# A nanobody on the surface of a nuclease

The surface that this nanobody covers on its target, a nuclease, joins several strands, a helix and the loops around them. The strands expose a tryptophan among acidic side chains, and the helix presents both acidic and basic ones.

Target sequence: MYEYKIKEVVQTVDGDTVDVILDLGFNMFKKERIRLNGIDAPESRTLDTEEKMFGLEAKEFLGRRMAECQNLWVATEKDGKYGRMLGDIWCGAICINEEMVKRGYAWKYDGGKKTKNFDTLRALRVKS

Starting nanobody: EVQLVESGGGLVQPGGSLRLSCAASGFSVDDYTMSWVRQAPGKGLEWIGRISFYGSIRYNPSLKSLVTISRDNSKNTLYLQMNSLRAEDTATYYCARAGDYRTEGLGIWGQGTTVTVSS

The predicted pose of the binder on its target:
Amino acid sequence: MYEYKIKEVVQTVDGDTVDVILDLGFNMFKKERIRLNGIDAPESRTLDTEEKMFGLEAKEFLGRRMAECQNLWVATEKDGKYGRMLGDIWCGAICINEEMVKRGYAWKYDGGKKTKNFDTLRALRVKS
Amino acid sequence: EVQLVESGGGLVQPGGSLRLSCAASGFSVDDYTMSWVRQAPGKGLEWIGRISFYGSIRYNPSLKSLVTISRDNSKNTLYLQMNSLRAEDTATYYCARAGDYRTEGLGIWGQGTTVTVSS
Repeated sequence: MYEYKIKEVVQTVDGDTVDVILDLGFNMFKKERIRLNGIDAPESRTLDTEEKMFGLEAKEFLGRRMAECQNLWVATEKDGKYGRMLGDIWCGAICINEEMVKRGYAWKYDGGKKTKNFDTLRALRVKS
Repeated sequence: EVQLVESGGGLVQPGGSLRLSCAASGFSVDDYTMSWVRQAPGKGLEWIGRISFYGSIRYNPSLKSLVTISRDNSKNTLYLQMNSLRAEDTATYYCARAGDYRTEGLGIWGQGTTVTVSS
């Protein structure tokens, strides 16, 4: 199981996590929580005022970006832990995971140590 | 200008190996998801595999044992290593880059390189 159309975005949980209804074909649909692969978004539920502001902005951007998309789909990987799907969310040929990083809403993340350099995000937002 | 140029195609004997290159200009190959796709004469497009902007590689299950995708960021180049080639692997091979907001969602494709496998 690798690629599905997203019939509906139920809610944006965070800047890297979203609840969706997947179209499985044959009039079959499934609600899934998708974690966006390859990125780490600032936390939106934190006492750190700077991080919270970046986190809320990332969450808002992800939600708006998906809502604007007419051809929204996900490439998913099986996750052997706790039923959360890891995926790349696409609008046509644009990977929204990549866009989050390029537009300064998330950091690229490959499974190593997390860093929270907000200057990196600010610089990308000025360039876009 | 964003460009992708494939190279390394040619004639090869059945059972042989070949490494294709995709030289990128105008962007960094590690900033985008990159794919290899092929088209045999008279056939539709067949996805070979992709390497994500974060380094994860996925293959078409039917080709997984025959191909290896790699990326050399210092040369800004994507590679496709193909082994144990058969006549049915004769095709034009393309590399492709994911679109972005500046391309209005359109992906970017190279012109392709032709591989012919015949005895």

Every structure and outcome here is computed, and no binding has been measured. Residues are numbered sequentially along each chain, without an antibody numbering scheme.

All three binding loops of the starting nanobody meet the target. CDR1 lies against Trp90, Glu98, Lys102 and Lys108, CDR2 reaches from Glu3 to the loop around Asn37, and CDR3 touches Trp90, Ala93 and Arg103. Each candidate carries one mutation and is compared with the working design, the best so far, which is initially the starting nanobody.

## The CDR2 tip and neighboring CDR1

Y54L yields a binder predicted to grip the target less firmly than the working design. Tyr54, in CDR2, hydrogen-bonds to the target's Asn37 and Asp88 and rests against both, as well as Gly38. Leucine has neither the ring nor the hydroxyl, a likely cause of the loss, although the candidate cannot be placed reliably on the target.

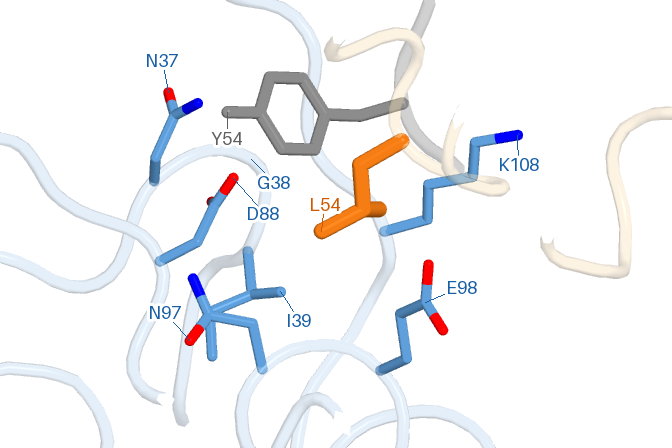
Y54L, with the old side chain in gray, the new one in orange, and target residues including Asn37, Gly38 and Asp88 in blue. The close-ups each come from a single predicted structure, whose polar contacts are dashed; some don't hold up in repeat predictions, and the text doesn't count them.

When Y54D is modeled, the complex is destabilized. No dependable arrangement emerges, but aspartate would replace the tyrosine's broad ring with a short, negatively charged group near the target's own Asp88.

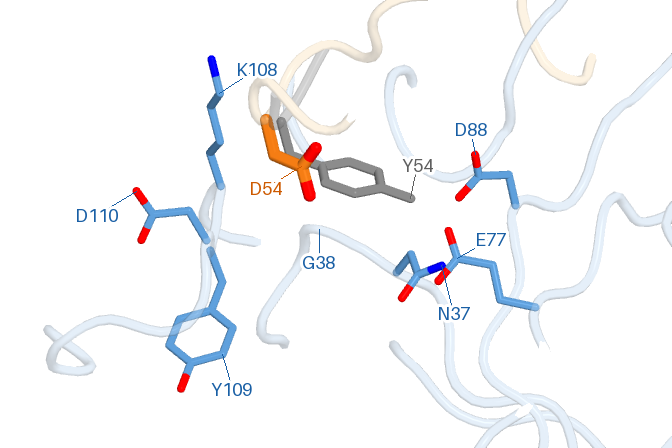
Y54D laid onto the working design's pose, near target Asn37, Glu77 and Asp88.

The prediction for Y54Q is a loss of binding. Glutamine can donate and accept hydrogen bonds, so polarity alone seems insufficient to replace tyrosine beside target Asn37 and Asp88. Its own contacts remain uncertain.

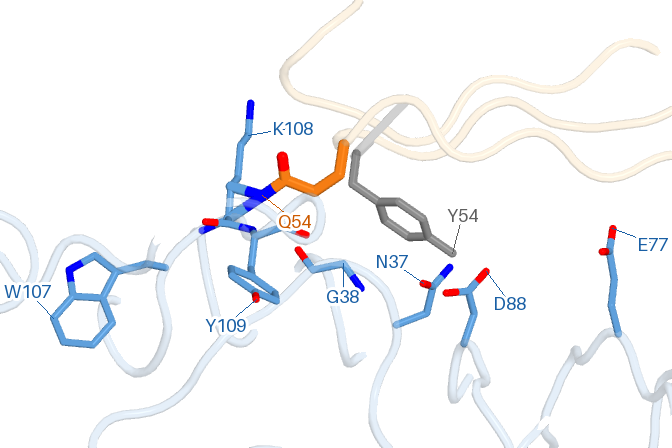
Y54Q with target Asn37, Gly38 and Asp88.

D31L gives a candidate expected to hold the target less firmly. Asp31, in CDR1, makes a backbone hydrogen bond to target Lys102. Leucine could in principle keep that bond, but it removes a negative charge near the lysine. With the candidate's placement unsettled, this explanation is tentative.

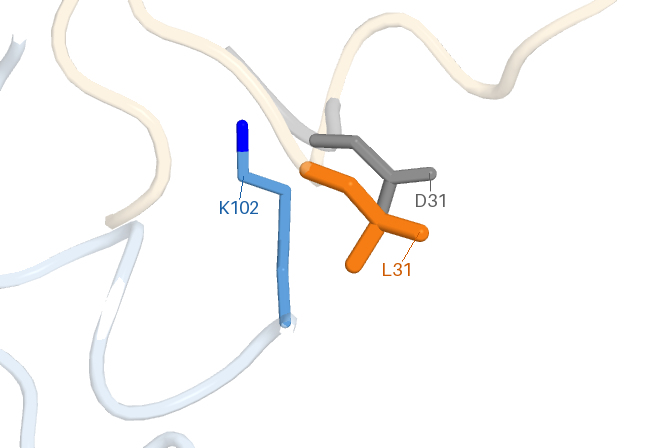
D31L beside target Lys102.

Modeling F53H destabilizes the complex. Phe53, in CDR2, nestles against target Ile39, Asn97, Glu98 and Lys108, with a backbone hydrogen bond to the last. The smaller, more polar histidine probably suits the nonpolar parts of these residues less well, though no trustworthy structure is available to show it.

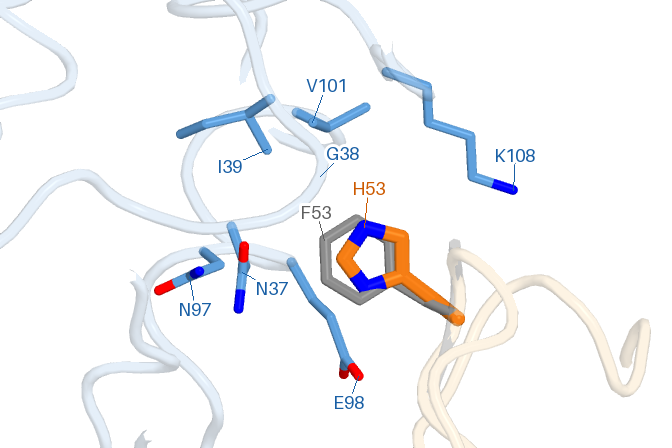
F53H among target Ile39, Asn97, Glu98 and Lys108.

For Y54S, the computed result is a loss of binding, with no clear binding geometry. Serine retains a hydroxyl but is probably too short to bridge target Asn37 and Asp88. Together, the substitutions at this position suggest that the site favors a polar group held at the end of a flat ring.

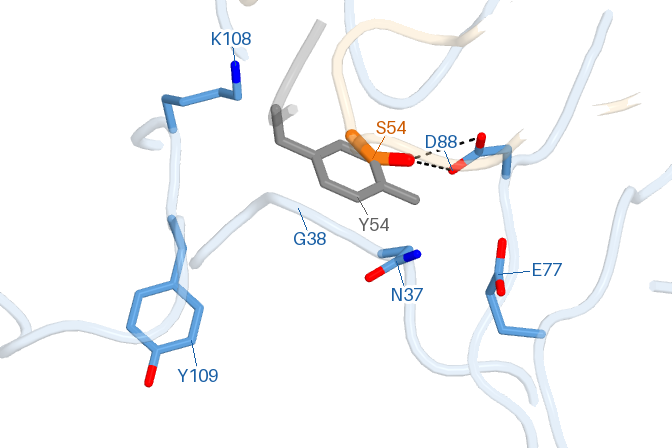
Y54S with target Asn37, Gly38 and Asp88.

## The Ala93 loop and the flank of CDR2

G99R yields a binder with a weaker predicted grip. Gly99, in CDR3, forms a backbone-to-backbone hydrogen bond with target Ala93. A long, positively charged arginine may be hard to accommodate at such close approach, but where this candidate sits is unresolved.

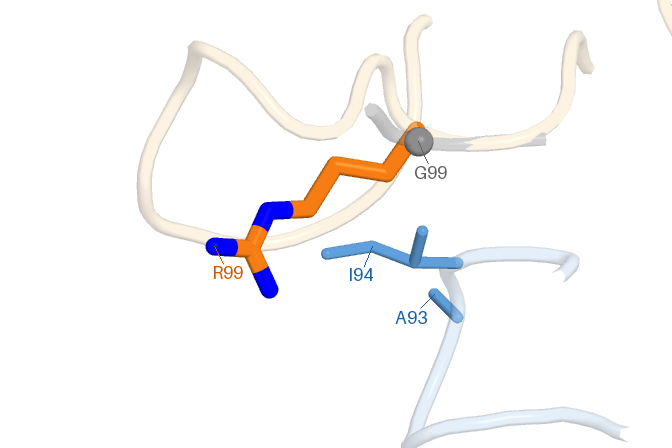
G99R beside target Ala93 and Ile94.

With D100P, the modeled complex is destabilized and its geometry becomes uncertain. Asp100, in CDR3, only grazes target Ile94, so lost contact explains little. Proline restricts the backbone and may distort the loop next to binder Gly99.

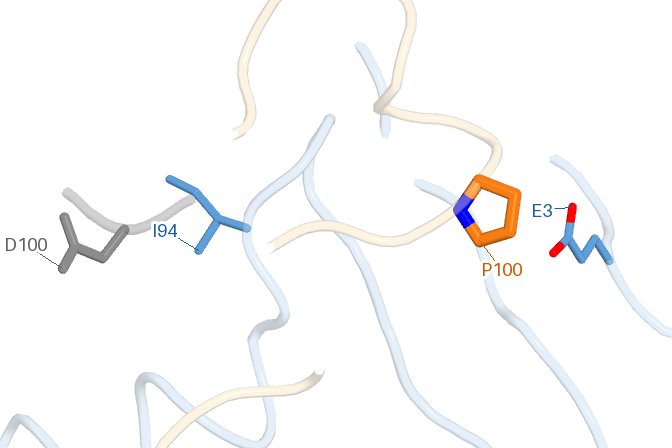
D100P laid onto the working design's pose, with target Glu3 and Ile94.

The prediction for R58V is essentially no change in binding. Arg58, in CDR2, only brushes target Tyr2, Ala75, Thr76 and Glu77. Valine instead leans on target Met1, while binder Tyr101 gains contact with target Glu99. The exchange appears even, and Arg58 stays.

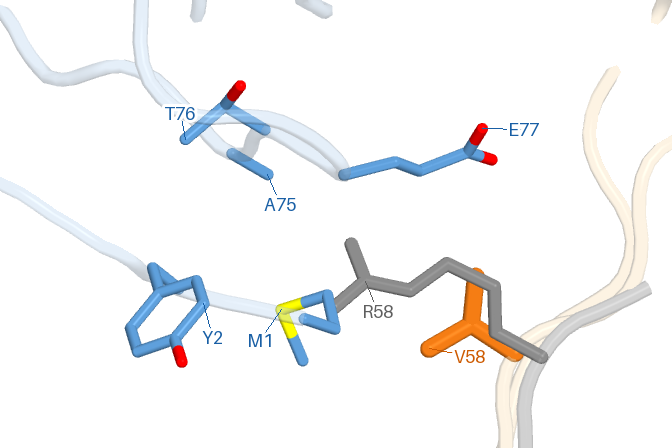
R58V with target Met1, Tyr2, Ala75 and Glu77.

G99D produces a binder expected to grip about as firmly as the working design. Aspartate keeps the backbone bond to target Ala93 and adds packing against Ala93 and Ile94. The position thus tolerates a side chain, suggesting that arginine's difficulty lies in its length or charge. The starting nanobody remains the working design.

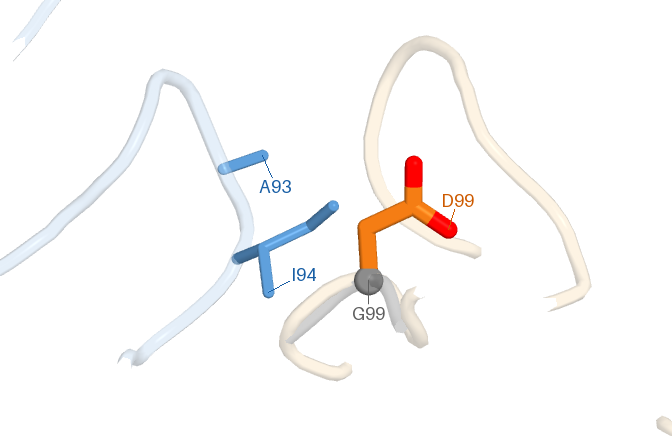
G99D beside target Ala93 and Ile94.

## CDR2 across the strands and helix

When S52Y is modeled, the complex is greatly stabilized. Ser52, in CDR2, has no consistent contact with the target. Tyrosine reaches across to lie against target Asp88 and Trp90 and hydrogen-bonds to Trp90. Its ring plausibly fills space that serine leaves empty, while its hydroxyl suits the partly polar surroundings. S52Y enters the working design.

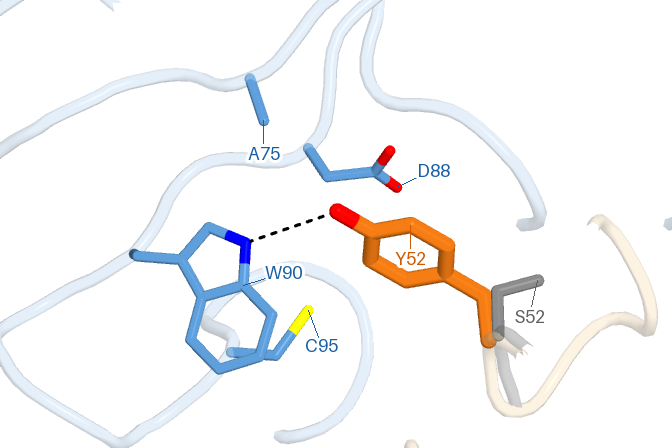
S52Y with target Asp88, Trp90 and Cys95.

The computed effect of F53L is a loss of binding. Leucine still meets target Glu98 and Lys108, but gives up Ile39, Asn97 and the backbone bond to Lys108. Binder Asp30 also loses its bond to that lysine. Binder Tyr54 trades its bond to target Asn37 and its packing on Asp88 for contacts with Ile39 and Asn97, while binder Tyr52 gains target Cys95. Since neither leucine nor histidine matches phenylalanine, the site seems to prefer a ring that is both large and nonpolar.

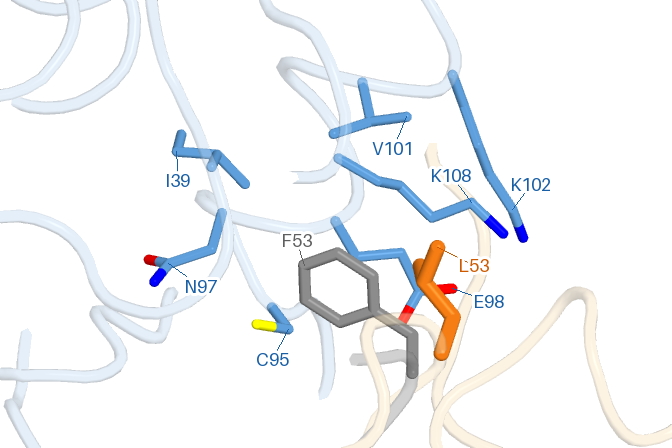
F53L among target Ile39, Asn97, Glu98 and Lys108.

R58N yields a binder whose predicted grip is about the same. In the current working design, Arg58 rests on target Glu77 and forms a salt bridge with it. Asparagine substitutes a hydrogen bond to Glu77 and contact with target Met1, which apparently compensate. The mutation is not carried forward.

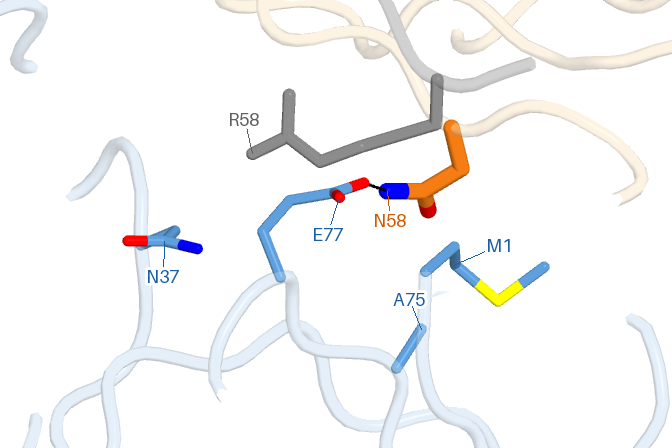
R58N with target Met1 and Glu77.

Modeling R50H strongly destabilizes the complex. Arg50, in CDR2, forms a salt bridge with target Glu3, whereas the shorter, mostly neutral histidine merely skims Trp90. Binder Thr33 and Ala98 also lose their packing on target Trp90, and binder Gly99 its bond to Ala93. A new salt bridge from binder Asp30 to target Lys108 and contact from binder Arg58 to target Met1 do not make up for this. Arg50 may help seat the neighboring loops.

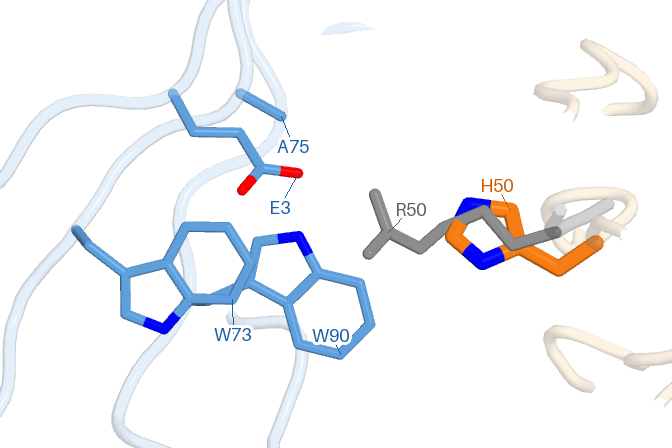
R50H with target Glu3, Trp73 and Trp90.

## CDR3 and CDR1 between Trp90 and Lys102

The prediction for G107V is a gain in binding. Glycine and valine at this CDR3 position both make only glancing contact with target Ala93, so local contacts do not explain the result. Binder Tyr52 gains packing on target Cys95, and the branched valine may act by stiffening the loop. G107V joins S52Y in the working design.

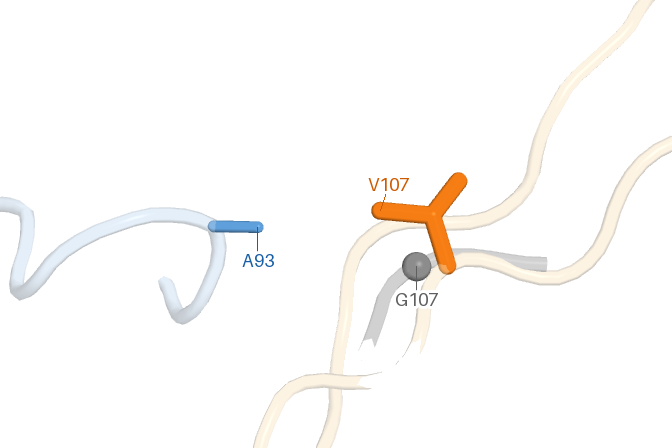
G107V near target Ala93.

Y32W gives a binder predicted to grip more firmly. Both rings at this CDR1 position lie against target Lys102, but the broader indole may cover more of the lysine's hydrocarbon chain. Binder Tyr101 also picks up target Ile94. Y32W is carried forward.

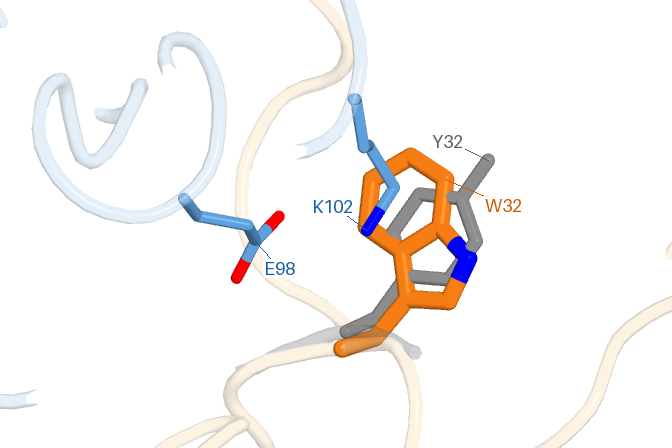
Y32W beside target Glu98 and Lys102.

With A98H, the modeled complex is sharply destabilized. Histidine, like Ala98 of CDR3, contacts target Trp90, but binder Thr33 loses Trp90, framework Trp47 loses target Met1, and binder Arg50 loses its salt bridge to Glu3. Meanwhile, binder Asp30 and Asp31 gain salt bridges to target Lys108, and binder Phe53 meets Gly38. The bulkier side chain seems to act as a wedge, tipping the nanobody away from the strands.

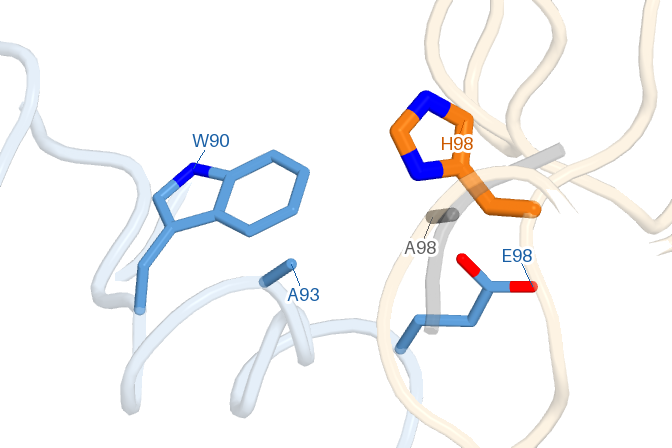
A98H with target Trp90, Ala93 and Glu98.

For W32Q, the computed result is a loss of binding. Glutamine replaces the ring's packing on target Lys102 with hydrogen bonds to Glu98 and Lys102. Target Lys108 gains salt bridges from binder Asp30 and Asp31 and no longer sits near the like charge of binder Arg71. However, binder Arg50 and Tyr101 lose target Glu3 and Ile94, respectively, and binder Asp100 approaches the target's similarly charged Glu98. The added polar contacts apparently count for less than the fit that an aromatic ring supports, and Trp32 stays.

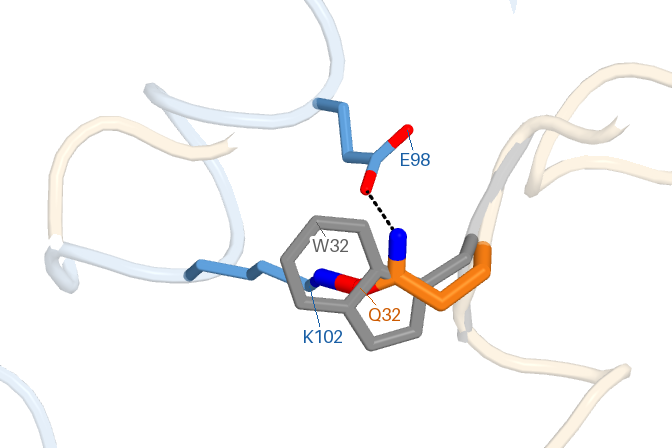
W32Q beside target Glu98 and Lys102.

## The interface as a whole

The best design combines S52Y, G107V and Y32W, and is predicted to bind far better than the starting nanobody, with a confidently modeled interface.

Final nanobody: EVQLVESGGGLVQPGGSLRLSCAASGFSVDDWTMSWVRQAPGKGLEWIGRIYFYGSIRYNPSLKSLVTISRDNSKNTLYLQMNSLRAEDTATYYCARAGDYRTEGLVIWGQGTTVTVSS

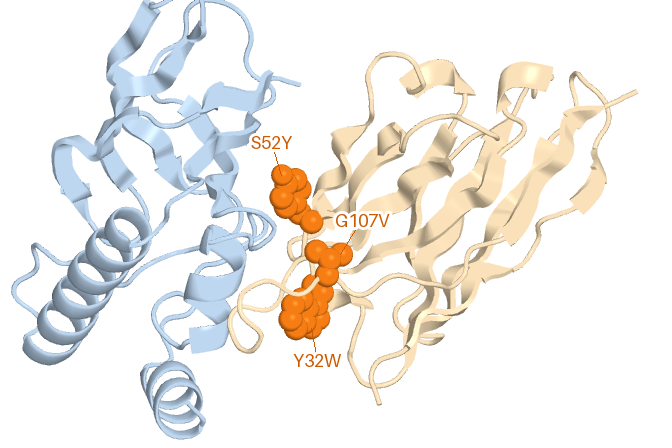
The final complex, with the target in pale blue, the binder in pale orange, and side chains that differ from the start as orange spheres.

The predictions favor a run of aromatic residues in the binder's CDR2: Tyr52 against target Asp88 and Trp90, Phe53 against Ile39 and the helix, and Tyr54 bonding to Asn37 and Asp88. They also favor a broad ring at binder position 32 over target Lys102, and arginine at position 50 to reach target Glu3. In CDR3, they prefer a small alanine at 98 and valine over glycine at 107. Binder position 58 is permissive, and position 99 accepts glycine or aspartate.

They disfavor smaller or nonaromatic replacements for the rings, histidine at binder positions 50 and 98, arginine at 99, proline at 100 and leucine at 31. New salt bridges to target Lys108 do not rescue any candidate that gives up the one to Glu3, so an added contact is best judged by what the rest of the interface loses with it.